Engineer: The target is a Gossypium transcription factor whose helical surface mixes greasy side chains with polar and charged ones. How does an antibody Fv cover the former without stranding the latter away from water?

The target sequence is MDNQSTTTLEEVAAARPSNSSSAATARISDLQLDVKVMGNNDVMIRVQSENVNYPGARLMSALRDLEFQVHHASMSCVNGLMLQDIVAKIPYGLTTEEAIKSALLWKLQQ

The starting Fv is VH: EVTLKESGPALVKPTQTLTLTCTFSGFPPTKEVDMVGWIRQPPGKALEWLANIIEGGFIVYNPSLKNRLTISKDTSKNQVVLTMTNMDPVDTATYYCARETPQATDVWGQGTMVTVSS VL: DIQMTQSPSSLSASVGDRVTITCLASEDINNNLAWYQQKPGKAPKLLIYAADNLESGVPSRFSGSGSGTDYTLTISSLQPEDFATYYCQQTRSFTYTFGGGTKVEIK

This is the structural model for those sequences.
């Protein structure tokens, strides 16, 4: 149900060559990102990752930088797996699931 | 190794449309999110960013030029195309295409000089 | 749109001098700043990314520092090959804006 716009793994930034230096390991590990645009300019965003490098803070920072207006945020961690669900108003200019997914992936790599 | 090369006309007349092509190669098969940008530099002047395009079709233009710019990507040809309308002598510059990462512009083409003159 | 103000616009220095160049962003860019070196007739070359990370192959006399809106490139002991123009660039927004450049000339 939440996979209506499922995108292949080749669109996920996880393909960036790994760098074992400390500066390059700040990104969110093993990221799975699903985006579903809903009516009334709402979007649901699901992020699944390992619970390392503060994935909750990084997602909220990305949402702020992209100017999403968050209505609801939940996060839970089970056996080291972090699951975050966001419902937000879509910012002006990011109108497709593909564009939203690409912009979020870009910000989450910063 | 990632490489990029600009191609297009060296001379354009005022009011004409400039079309530049960036041909790239060497991107790894376990794809990162790729962003390609265009930057220009008038002779003796500073770098000016023009446009970025990332995979998934997210496009951003320099706001002062957005009505004159169109960028598109043809993945089948490994090309990004920039079109700039209504050229003027002040648009005379070296035009670069480059790979963008979230942290930097890390790979640059050699640049192509475009002169706008009667 | 984030504006980058780079200073000085030019400077003259001798080999062995410590050189500092500053870049001021119009808003917080959270260390999303890169530095470039450009020699005449050449494309820019990346020196530093994410404010203080040295790009592979760049000499250790180059360093970056700063946070928030204020960033600095330092060359600890200027070498003859360092006479060039230097640019900062913000990467916080998708409108990857450059500073106006600093030309470093031999005294």
């Amino acid at each position: 149900m939440d996979n209506q716009s499922t995108t292949t793994l080749e669109e996920v930034a996880a393909a960036r060559p790994s760098n074992s230096s400390s500066a390059a390991t700040a990104r969110i590990s093993d990221l799975q990102l699903d985006v579903k645009v809903m009516g009334n300019n709402d979007v649901m965003i699901r992020v699944q990752s390992e619970n390392v490098n503060y994935p909750g803070a990084r997602l909220m920072s990305a949402l702020r930088d992209l100017e999403f207006q968050v209505h609801h945020a939940s996060m839970s961690c089970v056996n080291g797996l972090m699951l975050q669900d966001i419902v937000a108003k879509i910012p002006y200019g990011l109108t497709t699931e593909e564009a939203i997914k690409s912009a979020l992936l870009w910000k989450l790599q910063q | 190794e990632v490489t990029l090369k600009e191609s297009g006309p060296a001379l354009v007349k005022p009011t004409q449309t400039l079309t530049l092509t960036c041909t790239f190669s060497g991107f790894p098969p376990t794809k990162e999110v790729d962003m390609v940008g265009w930057i220009r530099q008038p002779p003796g002047k500073a770098l000016e960013w023009l446009a970025n395009i990332i995979e998934g079709g997210f496009i951003v233009y320099n706001p002062s030029l957005k009505n004159r710019l169109t960028i598109s990507k043809d993945t089948s040809k490994n090309q990004v195309v920039l079109t700039m309308t209504n050229m003027d002598p002040v648009d005379t510059a070296t035009y670069y295409c480059a790979r963008e990462t979230p942290q930097a512009t890390d790979v640059w083409g050699q640049g192509t000089m475009v002169t706008v003159s009667s | 749109d984030i504006q980058m103000t780079q200073s000085p616009s030019s400077l003259s220095a001798s080999v062995g001098d410590r050189v500092t160049i500053t870049c001021l962003a119009s808003e917080d860019i959270n260390n999303n700043l890169a530095w470039y070196q450009q020699k005449p007739g050449k494309a820019p070359k990346l020196l530093i990314y994410a404010a203080d990370n040295l790009e592979s192959g760049v000499p250790s006399r180059f360093s970056g520092s700063g946070s928030g809106t204020d960033y600095t490139l330092t060359i600890s002991s200027l070498q003859p090959e360092d006479f060039a123009t230097y640019y900062c660039q913000q990467t916080r927004s998708f409108t990857y804006t450059f500073g106006g450049g600093t030309k470093v000339e031999i005294k």

Analyst: By matching shape and polarity together. All structures and binding effects here are computed, not measured. Numbering is sequential along each chain rather than by an antibody scheme, and binder residues are marked heavy or light.

Engineer: With leucine in place of heavy Glu32 and arginine in place of light Tyr96, does it bind more tightly?

Analyst: Yes, it is predicted to, and this candidate becomes the parent sequence. The glutamate has no steady contact, while the leucine grazes target Gln109. The arginine packs against target Trp106, to which the tyrosine hydrogen-bonds. The pose shifts and light Arg92 stops packing on target Asp65. Neither replacement can take sole credit.

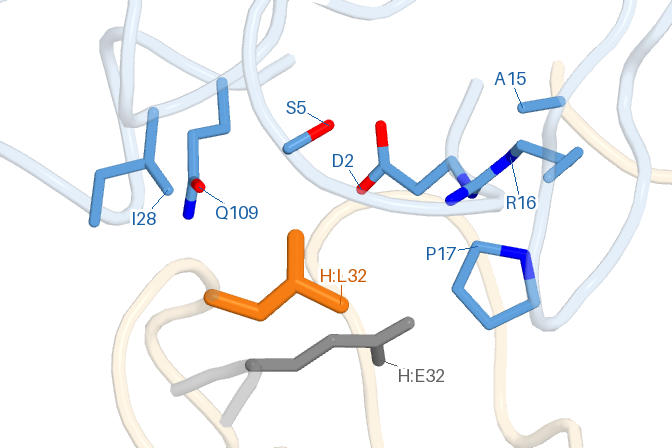
Leucine (orange) in place of heavy Glu32 (gray), with target residues in blue, including Arg16 and Gln109. Here and below, any dashes link polar atoms that lie close in one sampled model; some don't hold up in repeat predictions, and the text doesn't count them.

Engineer: True or false: histidine in place of heavy Gly56 changes binding very little.

Analyst: False; predicted binding deteriorates sharply. The glycine skims target Glu98, Ala99 and Ser102, and the candidate cannot be placed reliably. There is probably no room for a ring.

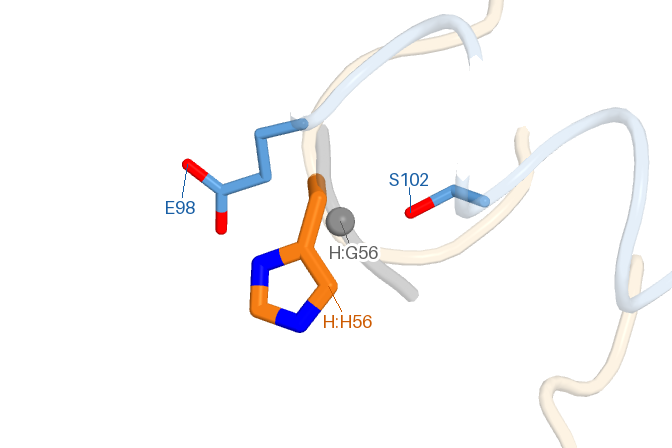
Histidine in place of heavy Gly56, with target Glu98 and Ser102.

Engineer: Would glutamate in place of heavy Lys31, plus valine in place of heavy Ile54, outcompete the parent sequence?

Analyst: No, it is expected to lose. The isoleucine packs against target Ser102 and Trp106, whereas valine, in a shifted pose, only brushes Ser102. The glutamate grazes target Gln109, where lysine has no steady partner. Lost packing may contribute, but the replacements are not separated.

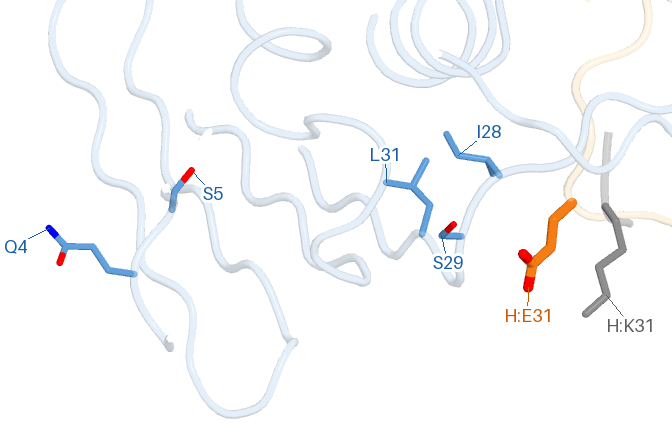
Glutamate in place of heavy Lys31, with target Gln4, Ser5 and Ile28.

Engineer: Would serine in place of heavy Ile54 and aspartate in place of light Arg92 make the binder better?

Analyst: Yes, by prediction, and both enter the parent sequence. Serine trades packing for a hydrogen bond to target Ser102. Aspartate gives up a salt bridge to target Asp65 but keeps the backbone bond to target Lys107, and removes a positive charge beside that lysine. As the pose moves, heavy Gly56 gains a backbone bond to target Ala99 and heavy Glu55 loses one to target Ser102. New bonding or relieved repulsion could explain the gain.

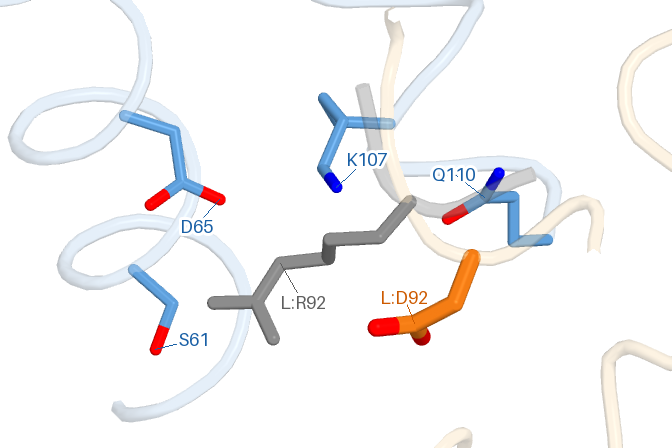
Aspartate in place of light Arg92, with target Asp65, Lys107 and Gln110.

Engineer: With isoleucine in place of heavy Leu32, does it still hold on as well?

Analyst: Yes, about as well in the model, so the parent sequence stays. The leucine's packing, now on target Lys101 and Ser102, disappears, but the backbone bond to Ser102 survives. That packing seems dispensable.

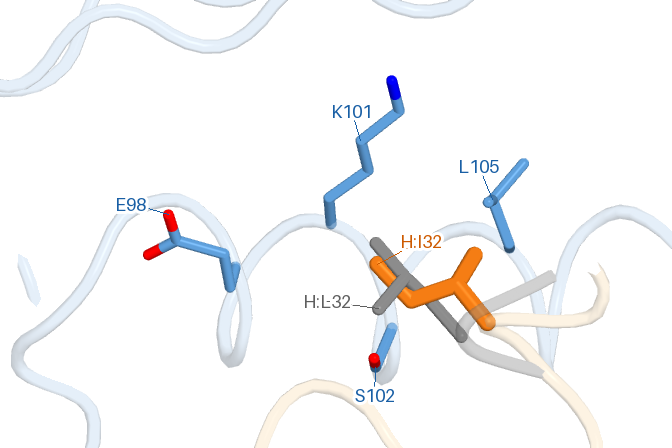
Isoleucine in place of heavy Leu32, with target Lys101 and Ser102.

Engineer: Tyrosine in place of heavy Pro102: good or bad for binding?

Analyst: Bad; computed binding drops steeply. Proline rests against target Trp106 and Gln110 and makes a backbone bond to the latter. Tyrosine yields no trustworthy pose, perhaps because the loop needs proline's compact rigidity.

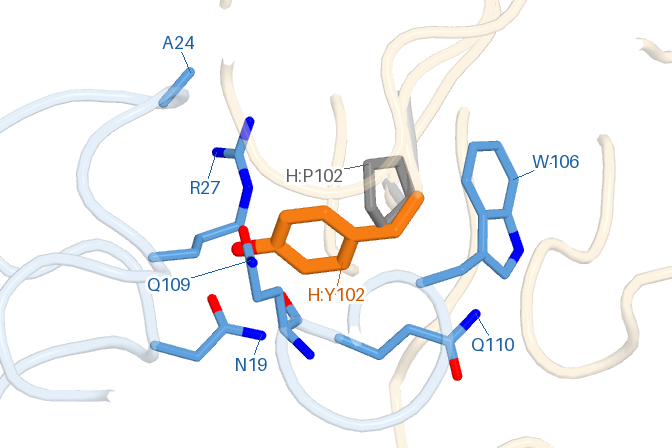
Tyrosine in place of heavy Pro102, overlaid on the parent pose, with target Trp106 and Gln110.

Engineer: Do methionine in place of heavy Phe58 and tyrosine in place of light Asp92 tighten binding?

Analyst: No; predicted binding is far weaker. Phenylalanine covers target Leu66, Leu94, Ala99 and Ala103, while methionine reaches only Ser102 and Ala103. Tyrosine keeps the backbone bond to target Lys107 and adds packing and a hydrogen bond with Asp65. In the altered pose, light Phe94 meets target Ala103, but heavy Gly56 loses its bond to target Ala99. Uncovering the leucines plausibly outweighs the gains, though either replacement could be responsible.

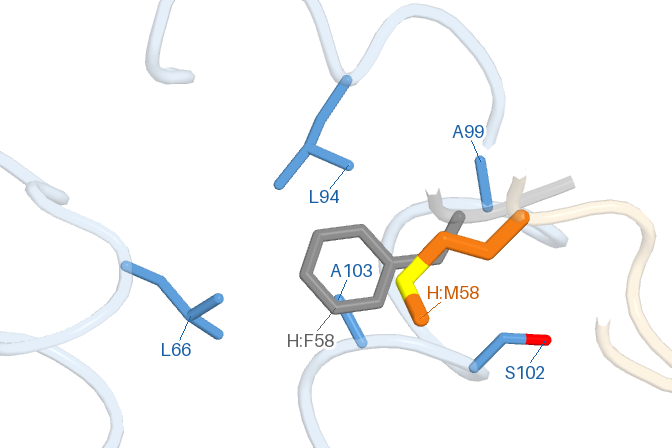
Methionine in place of heavy Phe58, with target Leu66, Leu94 and Ala103.

Engineer: True or false: tyrosine in place of heavy Phe58 makes little difference.

Analyst: True, as modelled, and phenylalanine stays. The pose adjusts and light Phe94 picks up target Ala103, but tyrosine covers the same hydrophobic patch, suggesting that the ring is what matters.

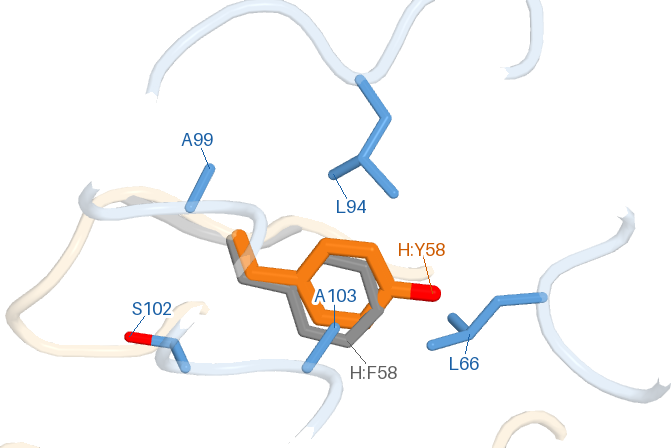
Tyrosine in place of heavy Phe58, the parent overlaid on the new pose, with target Leu66 and Leu94.

Engineer: Would tryptophan in place of heavy Val33, with methionine in place of heavy Phe58, outcompete the parent sequence?

Analyst: No, it is expected to lose heavily. Valine sits against target Leu105 and phenylalanine on its hydrophobic patch, but the candidate finds no convincing pose. Crowding by tryptophan, loss of the phenyl ring, or both may be the cause.

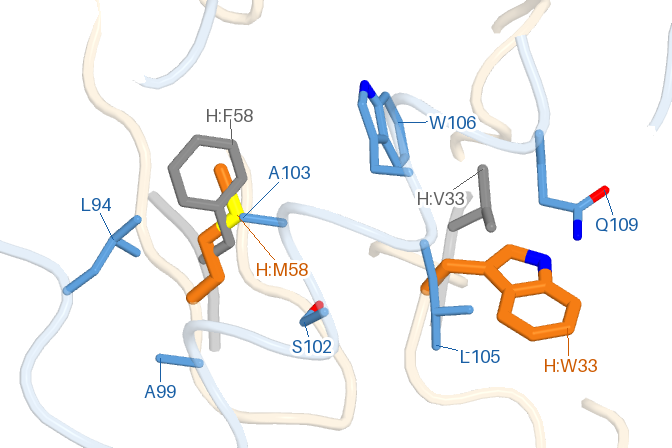
Tryptophan in place of heavy Val33 and methionine in place of heavy Phe58, with target Leu94, Leu105 and Trp106.

Engineer: Would histidine in place of heavy Ser54 improve the binder?

Analyst: Probably not; the prediction is far worse. Serine hydrogen-bonds to target Ser102, while histidine leaves the pose uncertain. Histidine can form hydrogen bonds too, so size is the likelier problem.

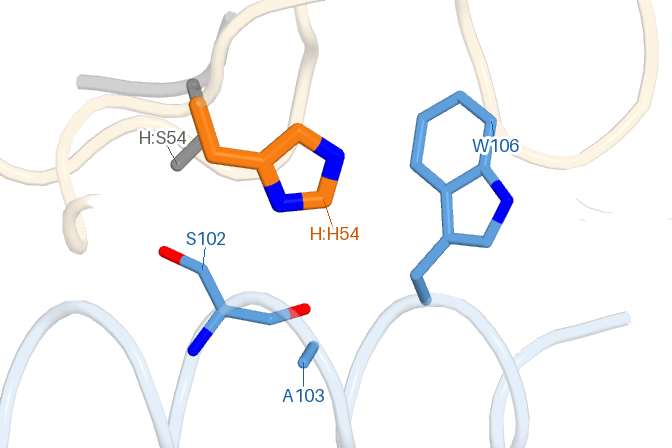
Histidine in place of heavy Ser54, overlaid on the parent pose, with target Ser102 and Trp106.

Engineer: With tyrosine in place of heavy Glu100 and glutamate in place of light Asp92, does the grip hold?

Analyst: No, the modelled grip is much weaker. The pose shifts, and tyrosine loses a faint contact with target Trp106. Light Glu92 keeps the backbone bond to target Lys107 but brings its charge near target Asp65. Repulsion is a plausible cause, though not an isolated one.

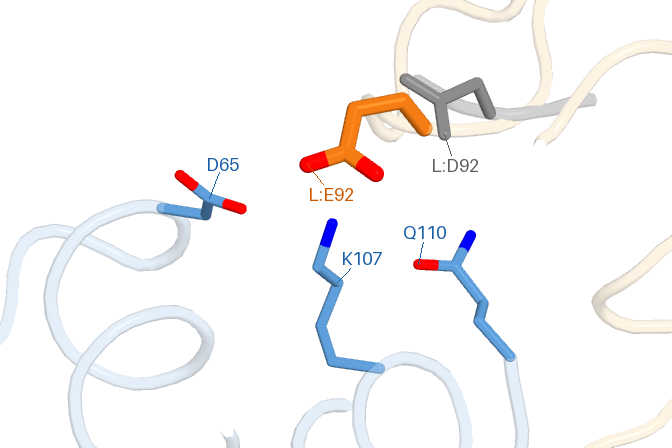
Glutamate in place of light Asp92, with target Asp65 and Lys107.

Engineer: Leucine in place of light Asn32: good idea or bad?

Analyst: Good; predicted affinity rises, and leucine joins the parent sequence. It packs against target Gln110, which asparagine hardly reaches, probably using the glutamine's methylene groups. The shifted pose adds backbone bonds from heavy Gly56 to target Ser102 and from light Asp92 to target Gln110.

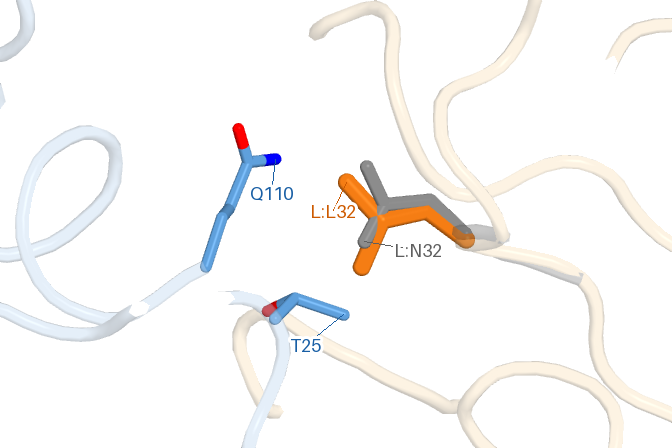
Leucine in place of light Asn32, the parent overlaid on the new pose, with target Thr25 and Gln110.

Engineer: Does threonine in place of heavy Asp34 give tighter binding?

Analyst: Yes, computed binding is tighter, and this becomes the parent sequence. Aspartate has no stable contact, and threonine only grazes target Trp106, so the benefit may be indirect. Heavy Val33 gains a backbone bond to target Gln109 and heavy Gln103 packs against target Gln110, although heavy Gly56 loses its bond to target Ser102.

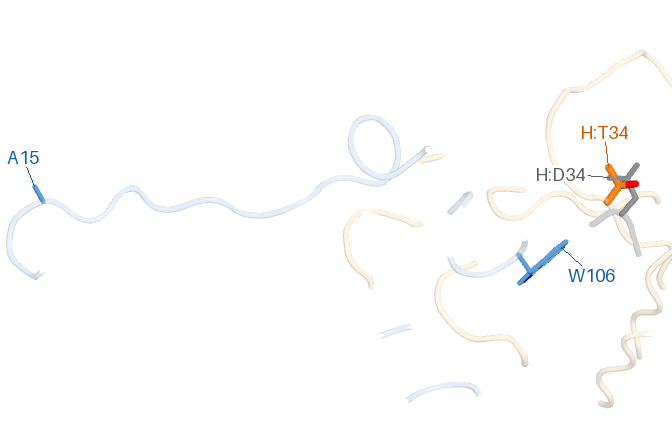
Threonine in place of heavy Asp34, with target Ala15 and Trp106.

Engineer: True or false: leucine in place of heavy Pro102 hardly alters binding.

Analyst: False; predicted binding falls greatly. Proline now lies against target Trp106, Gln109 and Gln110, and leucine gives no dependable pose. As with tyrosine, a hydrophobic surface apparently cannot substitute for proline's shape.

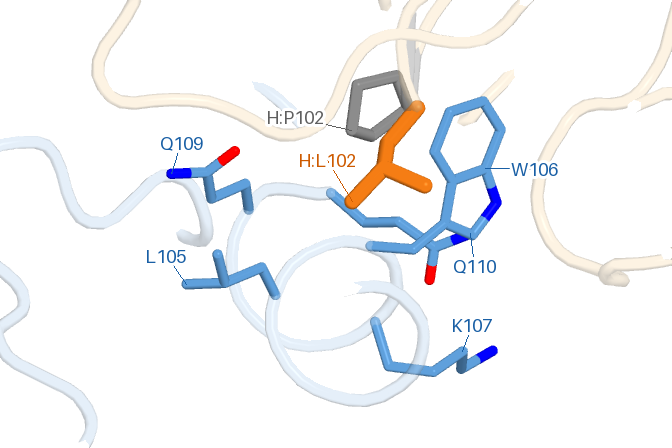
Leucine in place of heavy Pro102, overlaid on the parent pose, with target Trp106, Gln109 and Gln110.

Engineer: Would lysine in place of light Asn31 outcompete the parent sequence?

Analyst: Plausibly not; they are modelled as evenly matched, so asparagine stays. Its slight touch on target Ala23 vanishes, the pose shifts, and light Phe94 leaves target Asp65. Neither contact seems essential.

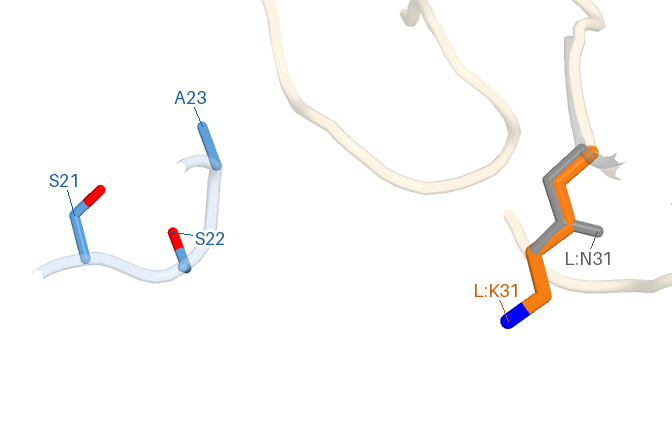
Lysine in place of light Asn31, with target Ser21, Ser22 and Ala23.

Engineer: Would histidine in place of light Thr91 and threonine in place of light Asp92 help?

Analyst: Probably not; predicted binding looks unchanged, and neither is kept. Their respective backbone bonds to target Gln110 and Lys107 persist, though light position 92 loses its bond to Gln110 and light Phe94 leaves target Asp65. The new pose may compensate: heavy Val33 meets target Ser102, light Asn53 meets target Ser21, and the heavy Pro102 backbone bonds to target Gln110.

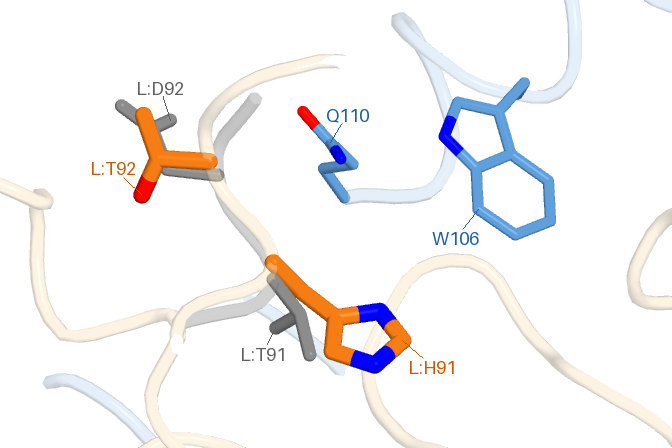
Histidine in place of light Thr91 and threonine in place of light Asp92, the parent overlaid on the new pose, with target Trp106 and Gln110.

Engineer: With alanine in place of light Thr91, does it hold on as well?

Analyst: Yes, about as well by prediction, and threonine stays. The pose moves and light Phe94 again leaves target Asp65, but the bond to target Gln110 remains. It uses the backbone, which probably explains the tolerance.

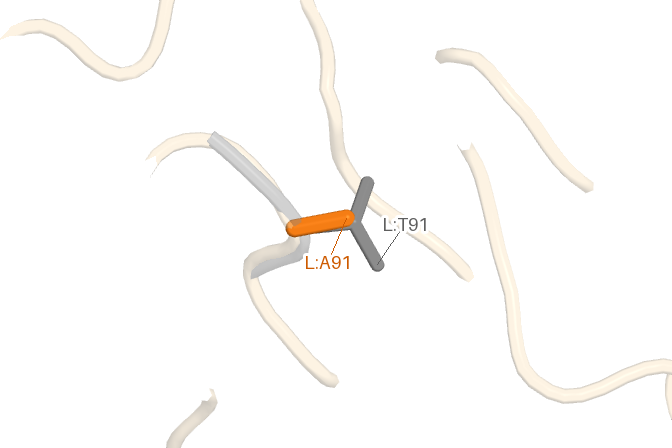
Alanine in place of light Thr91, the parent overlaid on the new pose.

Engineer: Which candidate ranks best overall?

Analyst: The one carrying heavy Leu32, Thr34 and Ser54 with light Leu32, Asp92 and Arg96. It is predicted to bind far better than the start, with a confidently modelled interface.

Its sequence is VH: EVTLKESGPALVKPTQTLTLTCTFSGFPPTKLVTMVGWIRQPPGKALEWLANISEGGFIVYNPSLKNRLTISKDTSKNQVVLTMTNMDPVDTATYYCARETPQATDVWGQGTMVTVSS VL: DIQMTQSPSSLSASVGDRVTITCLASEDINNLLAWYQQKPGKAPKLLIYAADNLESGVPSRFSGSGSGTDYTLTISSLQPEDFATYYCQQTDSFTRTFGGGTKVEIK

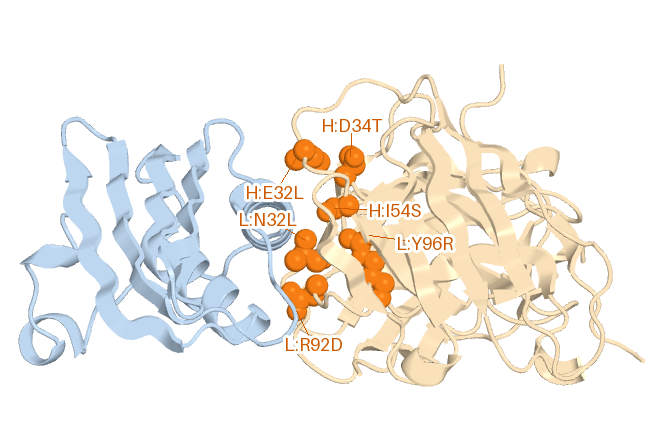
The final complex, with the target pale blue, the binder pale orange and side chains that differ from the start as orange spheres.

Engineer: What does this target want from a binder?

Analyst: The predictions favor surrounding target Trp106 with heavy Val33, Met35 and Pro102 and light Phe94 and Arg96. They favor an aromatic ring at heavy 58 over target Leu66 and Leu94, leucine at light 32 against target Gln110, and threonine over aspartate at heavy 34. Paired replacements suggest, less firmly, a small hydrogen-bonding residue at heavy 54 and a short polar one at light 92, between target Asp65 and Lys107. Light 91 bonds through its backbone and tolerates variety. The predictions argue against bulk at heavy 54 or 56, possibly also at heavy 33, and against giving up heavy Pro102.